# Shaping a nanobody against Rhodobacter glutaredoxin

The binder, a 120-residue nanobody, covers a patch of Rhodobacter glutaredoxin made up of one face of a helix, the strands beside it and the adjoining loops.

Target sequence: MRVELYRTRNCTEGQQVALWLWRAGVPHGDRDLSDPAVSADLRKRTRIGISPVVLVDGRAVWGTAREQIRRLRGLGIG

Starting nanobody: QVQLVESGGGLVQAGGSLRLSCAASGSTFNIYHVGWYRQAPGKQREVVATSFTLGNTYYADSVKGRFTISRDNDKNTVDLQMNNLKPEDTADYYCRALFEYSSTRTAFYWGQGTQVTVSS

In silico complex, binder last:
Amino acid sequence: MRVELYRTRNCTEGQQVALWLWRAGVPHGDRDLSDPAVSADLRKRTRIGISPVVLVDGRAVWGTAREQIRRLRGLGIG
Amino acid sequence: QVQLVESGGGLVQAGGSLRLSCAASGSTFNIYHVGWYRQAPGKQREVVATSFTLGNTYYADSVKGRFTISRDNDKNTVDLQMNNLKPEDTADYYCRALFEYSSTRTAFYWGQGTQVTVSS
């Protein structure tokens, strides 16, 4: 499975997700939503423009960090 | 192939300082995230400090204000400055990195570890 985290640098929720992926040993991308090209691409693919968002094989997981982590675990990630 | 090599561990008295260093070697690679874990005897390995690719950092609560992570992408090194060391900081310290070797592929690597012993 391909995991990509989209977040802004100073997002507390995004940092929680990044840390969880790091602790769980989940290989992932980490994309900067403060870059307008990155933000525009995410919105085009998912209609989502907030931080954080995780894409799992292109499918968006959103919500609070806690909710995203629960959903990722439910997918067998982590 | 990527290899991570730690150095700088040793025996130190409580209140003292150590600087750990982790050097990455191998073919062309991009360091995405890099940081330090530690494992005390009988305990689970835990994150100590992390430098994320976006530039933000994380420190475990037990080390905030005492430890400082720094990375040098030109030298492919990451250092952990450990000040005001306590006996509870005694552990094997491991460098870990997430490397990006293509626009869509990343992989984790561990170092071999370096022992830190803090005597009272």

All structures are computed, and every gain, loss or tie described here is an estimate, not a measurement. Numbering runs sequentially along each chain, without an antibody scheme. Mutations are always in the nanobody, and each design is compared with the parent sequence, the best so far.

## Design 1

Problem: What follows from F52L in CDR2 together with L98P in CDR3?

Solution: The modelled interaction gets far weaker. Phe52 had rested on the target's Ala18 and Leu19, and Leu98 on its His28. The mutant cannot be placed reliably, so its contacts offer no explanation.

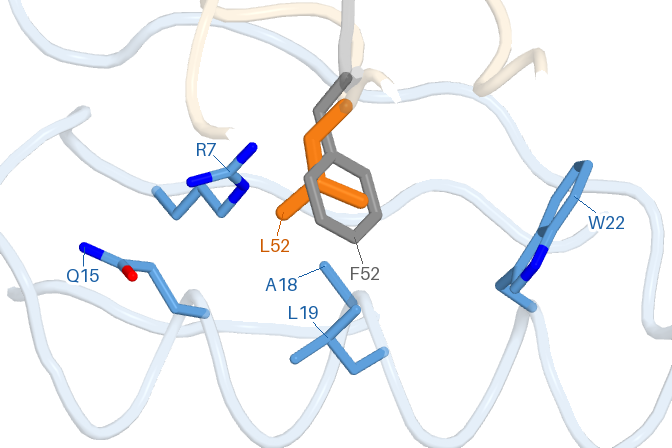
F52L near target Ala18, Leu19 and Trp22, with the old side chain gray, the new one orange and the target's residues blue. Each close-up shows one of several predicted models, with close polar atoms joined by dashes; the text goes by what most predictions agree on, which may be fewer bonds.

## Design 2

Problem: Does T53S, removing a methyl group in CDR2, matter?

Solution: The modelled interface is essentially unchanged, and the parent sequence stays. Thr53 leaned on target Asp30, whereas serine hydrogen-bonds to it. The nanobody's His33 loses its own bond to Asp30, perhaps cancelling the gain.

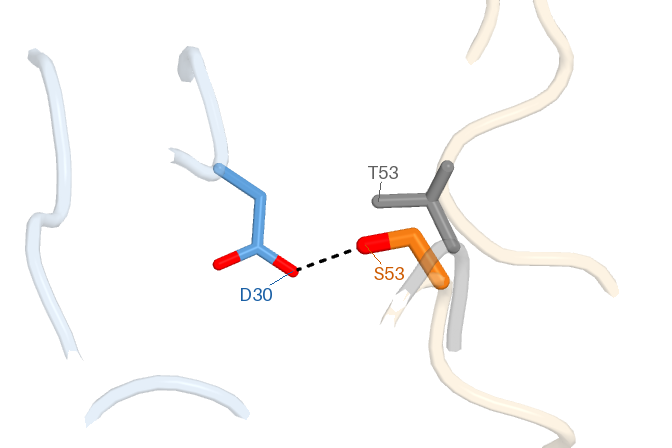
T53S beside target Asp30.

## Design 3

Problem: Y32I in CDR1 and T106A in CDR3 each remove a hydroxyl. What is the effect?

Solution: The modelled interface improves, and both mutations are kept. Tyr32 had hydrogen-bonded to the target's Arg31 and Asp30 backbone, and Thr106 to its His28 backbone; the replacements only graze the surface. Meanwhile the nanobody's Leu54 gains contact with target Thr8 and Arg9, so a better seating of CDR2 may outweigh the lost bonds.

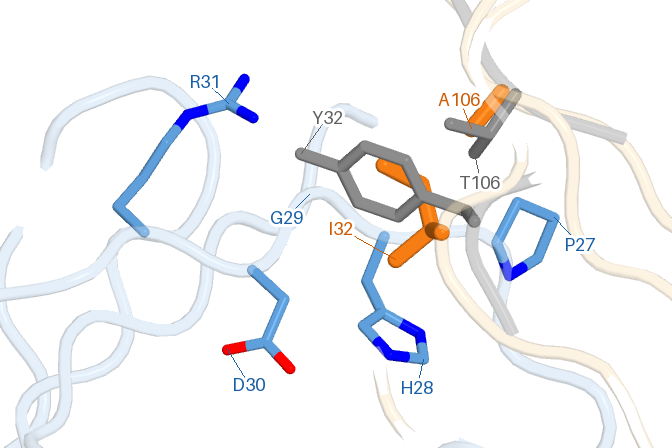
Y32I and T106A along target residues Pro27 to Arg31.

## Design 4

Problem: How do two longer side chains fare, G55R in CDR2 and A106M in CDR3?

Solution: They are expected to hurt badly. Met106 reaches target His28 and Gly29, while Arg55, like the glycine, only skims target Arg9. Nearby positive charge or lost glycine flexibility could be responsible, but neither mutation is tested alone.

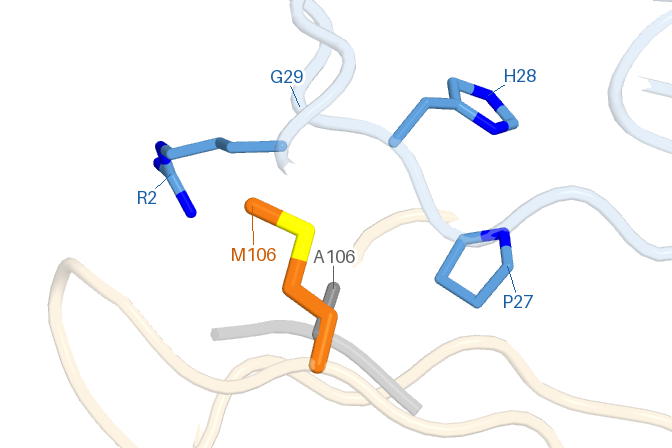
A106M near target Pro27, His28 and Gly29.

## Design 5

Problem: What about trimming CDR2 with Y58F and CDR3 with L98G?

Solution: This design is inferior by the score. Phe58 still lies against target Leu19 and Arg23 but cannot hydrogen-bond to the arginine as tyrosine did. Gly98 gives up leucine's contact with target His28. Either loss could matter.

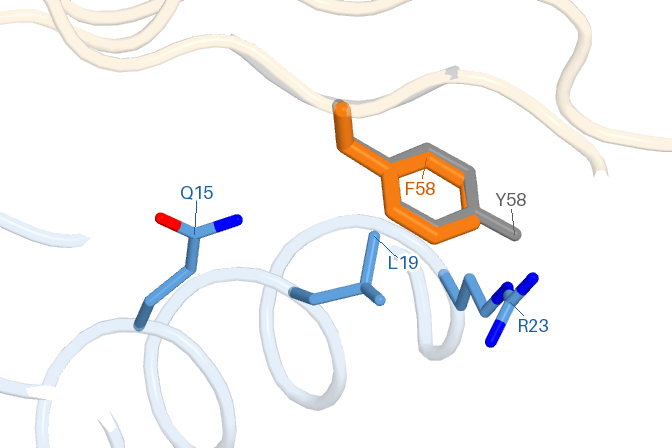
Y58F beside target Leu19 and Arg23.

## Design 6

Problem: What happens when T53S returns with E100R, a charge reversal in CDR3?

Solution: The pair is predicted to stabilize the complex and joins the parent sequence. Ser53 again bonds to target Asp30. Glu100's salt bridge with target Arg31 disappears, and Arg100 only brushes the target's Met1, Gly29 and Asp30. The earlier tie for T53S points toward E100R or the combination, though the contacts do not explain the gain.

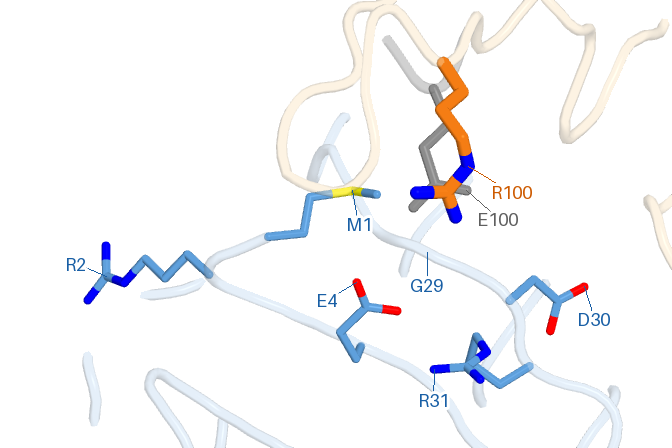
E100R near target Met1, Glu4, Asp30 and Arg31.

## Design 7

Problem: Do V34I in CDR1 and A106P in CDR3 make a difference?

Solution: The modelled interaction holds level, and neither is adopted. Residue 34 remains at the fringe of target Trp22, while residue 106 trades target Met1 for His28, apparently an even exchange.

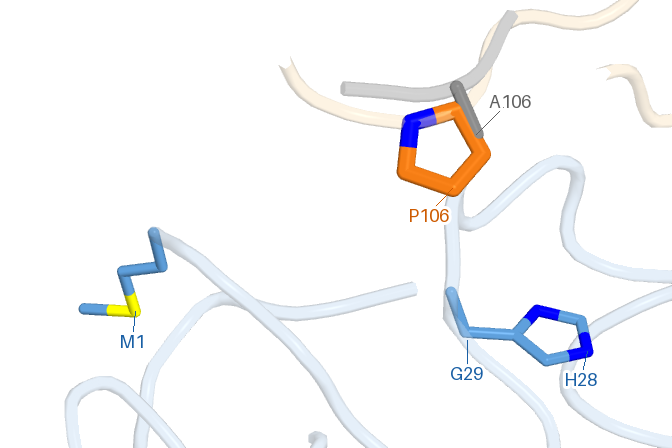
A106P near target Met1, His28 and Gly29.

## Design 8

Problem: How does CDR2 respond to L54Y with Y58F?

Solution: The modelled interface deteriorates. Tyr54 adds hydrogen bonds to the target backbone from Asp30 to Asp32, but loses leucine's contact with target Thr8 and backbone bond to Arg9. Phe58 stays on target Leu19. The nanobody's Asn56 and Thr57 both release target Gln15, suggesting that the loop shifts unfavorably.

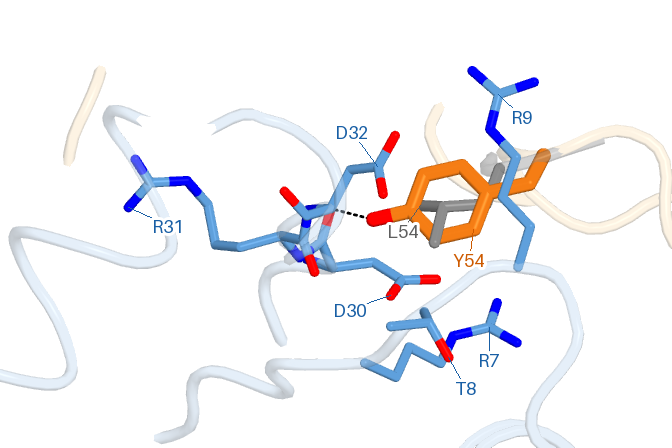
L54Y among target Arg7, Thr8, Arg9, Asp30 and Asp32.

## Design 9

Problem: What does N56D, turning a CDR2 amide into an acid, do?

Solution: The modelled interaction gets stronger, and Asp56 is carried forward. Asparagine hydrogen-bonded to target Arg7 and Gln15. Aspartate keeps the Gln15 bond and forms a salt bridge with Arg7. It probably helps by supplying a complementary charge with almost no change in shape.

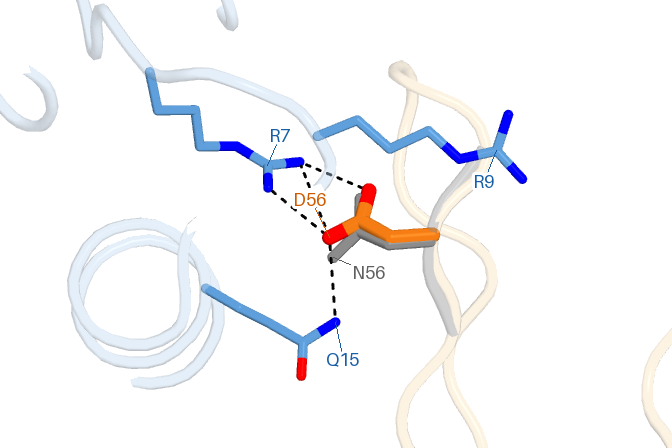
N56D with target Arg7, Arg9 and Gln15.

## Design 10

Problem: Suppose CDR2 shrinks at one site, F52V, and grows at another, Y58W?

Solution: The design is far inferior by the score. Phe52 had covered target Gln15, Ala18 and Leu19, while Tyr58 touched Leu19 and bonded to Arg23. No dependable pose emerges, so a disturbed fit against the helix is only a guess.

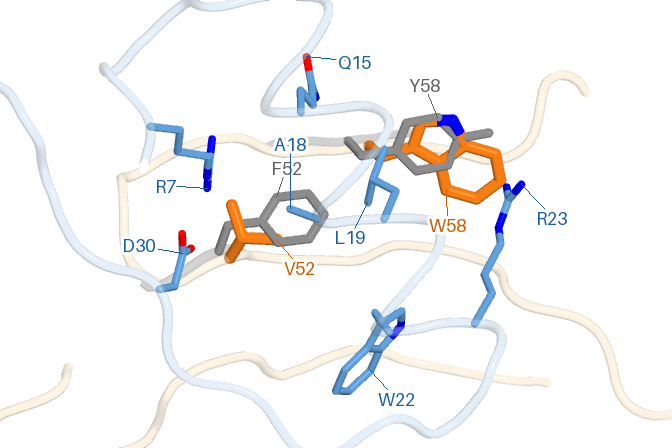
F52V and Y58W near target Gln15, Ala18, Leu19 and Arg23.

## Design 11

Problem: What comes of T50Y in CDR2 with R96L in CDR3?

Solution: Together they are predicted to destabilize the complex severely. Thr50 had hydrogen-bonded to target Trp22, and Arg96 to that residue's backbone. Both replacements touch the tryptophan, and Tyr50 also reaches target Leu19, but both bonds vanish. Nonpolar contact seems a poor substitute here.

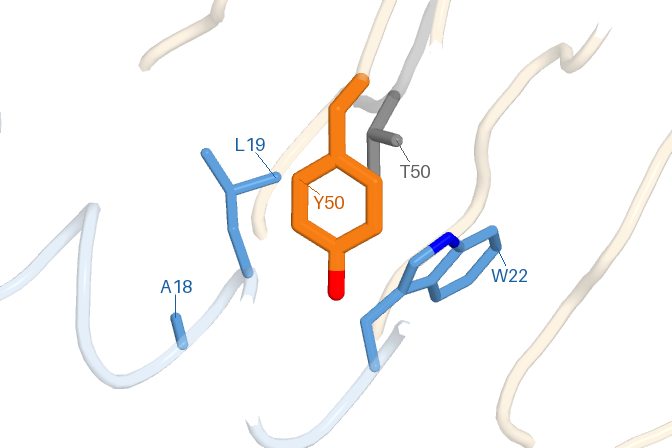
T50Y beside target Ala18, Leu19 and Trp22.

## Design 12

Problem: How does N30R in CDR1 do alongside A106P?

Solution: The expected effect is neutral, and the parent sequence stands. Nanobody residue 30 has no lasting target contact in either form. Pro106 settles against target His28, which alanine only grazed, without evident benefit.

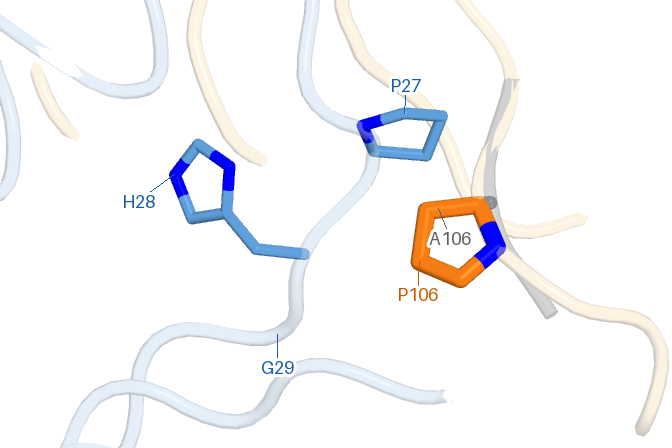
A106P near target Pro27, His28 and Gly29.

## Design 13

Problem: Does A107E, adding a negative charge to CDR3, change anything?

Solution: It ties with the parent sequence and is not kept. Neither alanine nor glutamate engages the target consistently, which probably leaves the charge without a partner.

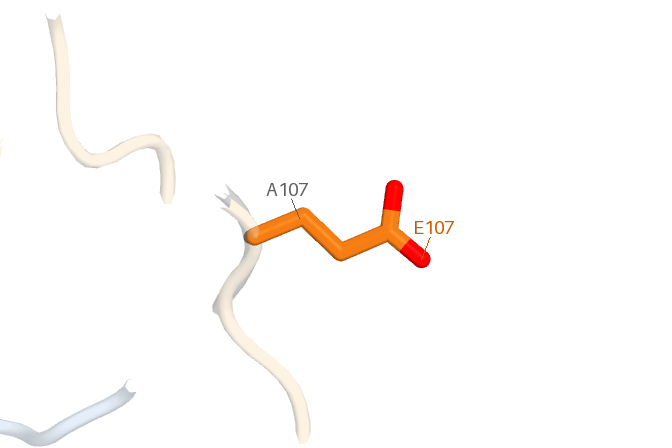
A107E, with no target residue close enough to be drawn.

## Design 14

Problem: What does L98G do by itself?

Solution: It is expected to hurt. Leu98 fits against target Pro27 and His28, whereas glycine merely comes near Trp22. The likely cost is lost nonpolar contact, perhaps with a floppier CDR3. This could also account for Design 5.

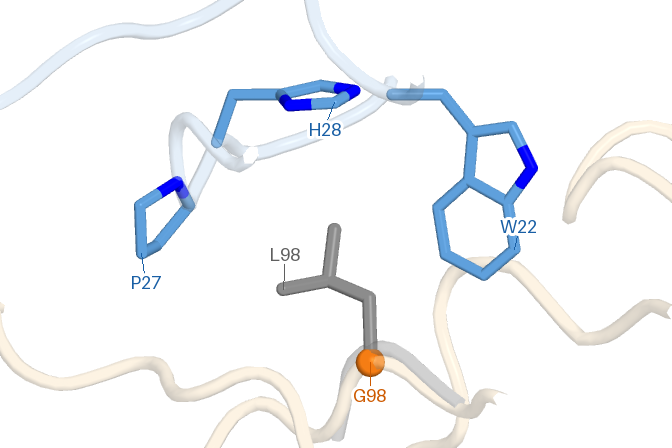
L98G near target Trp22, Pro27 and His28.

## Design 15

Problem: What do two prolines bring, H33P in CDR1 and A106P in CDR3?

Solution: The modelled interface deteriorates sharply. Pro33 still touches target Trp22 but loses histidine's hydrogen bond to His28 and contact with Asp30. Pro106 lies against target Pro27 and His28. Since A106P appeared in two neutral designs, H33P is the likelier cause.

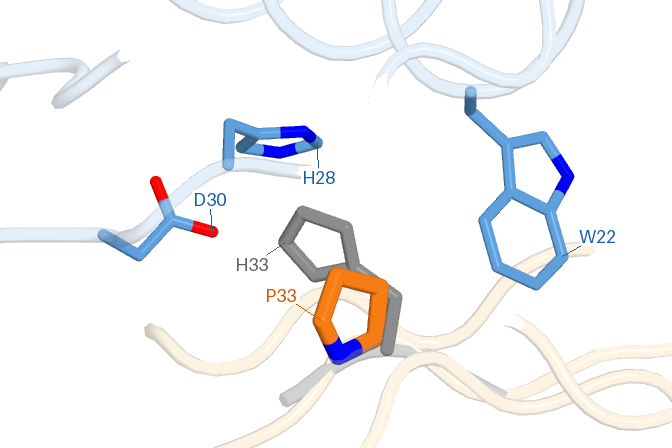
H33P beside target Trp22, His28 and Asp30.

## Design 16

Problem: How does CDR3 take R96N combined with L98F?

Solution: The modelled interaction becomes much weaker. Phe98 adds target Trp22 and Val26 to leucine's contacts. Asn96 hydrogen-bonds to Trp22, but arginine's bond to its backbone is gone, and the nanobody's Tyr37 and Thr50 lose bonds to that tryptophan too. Disturbing this network may cost more than the added contact returns.

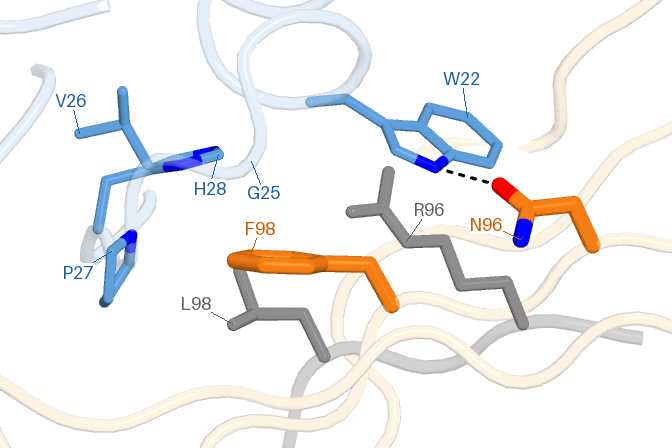
L98F and R96N near target Trp22 and Gly25 to His28.

## Design 17

Problem: What results from L54E and T57N in CDR2?

Solution: The pair is predicted to destabilize the complex. Leu54 spanned the target's Arg7 to Arg9, Asp30 and Asp32; glutamate makes no persistent contact, possibly repelled by the aspartates. The nanobody's Ser53 also leaves target Asp30. Asn57 preserves threonine's backbone bond to target Gln15, making L54E the stronger suspect.

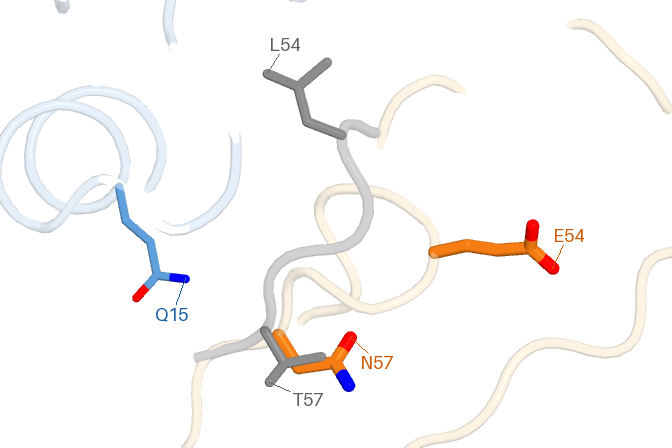
L54E and T57N with target Gln15, the old binder laid onto the new pose.

## The resulting nanobody

Design 9 is the best overall, carrying Y32I, T53S, N56D, E100R and T106A. It is far superior to the start by the score, and its interface is predicted with confidence.

Final sequence: QVQLVESGGGLVQAGGSLRLSCAASGSTFNIIHVGWYRQAPGKQREVVATSFSLGDTYYADSVKGRFTISRDNDKNTVDLQMNNLKPEDTADYYCRALFRYSSTRAAFYWGQGTQVTVSS

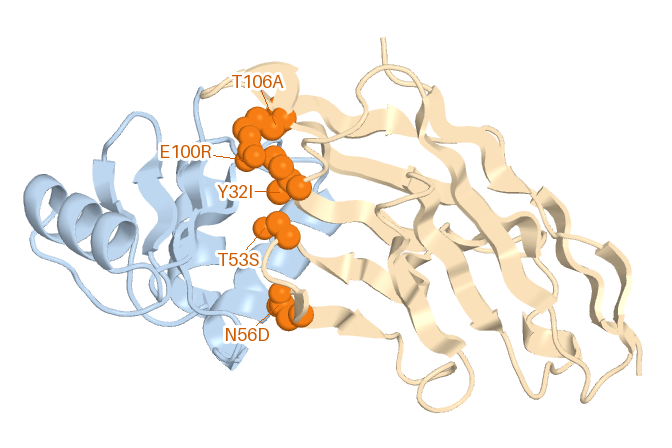
The final complex, with the target pale blue, the binder pale orange and side chains that differ from the start as orange spheres.

## What this target wants

The predictions favor surrounding target Trp22 with side chains that offer both contact and hydrogen bonds: the nanobody's Tyr37, Thr50 and Arg96. Its His33 links that tryptophan to target His28, its aromatic Phe52 and Tyr58 cover the helix around Leu19, and its Leu98 and Phe108 supply nonpolar contact near Pro27.

Across the strands, they favor leucine at nanobody position 54, a small hydroxyl side chain at 53 facing target Asp30, and aspartate at 56 opposite target Arg7, the clearest single gain. Ile32, Arg100 and Ala106 arrived in pairs, so their individual worth is uncertain. Nanobody positions 30, 34 and 107 appear tolerant of the changes tried.

The predictions argue against glycine at 98 and, from paired mutations only, against proline at 33, smaller residues at 52, tyrosine or glutamate at 54, and losing the hydrogen bonds around target Trp22. Extra contacts alone are not enough to strengthen the modelled interaction.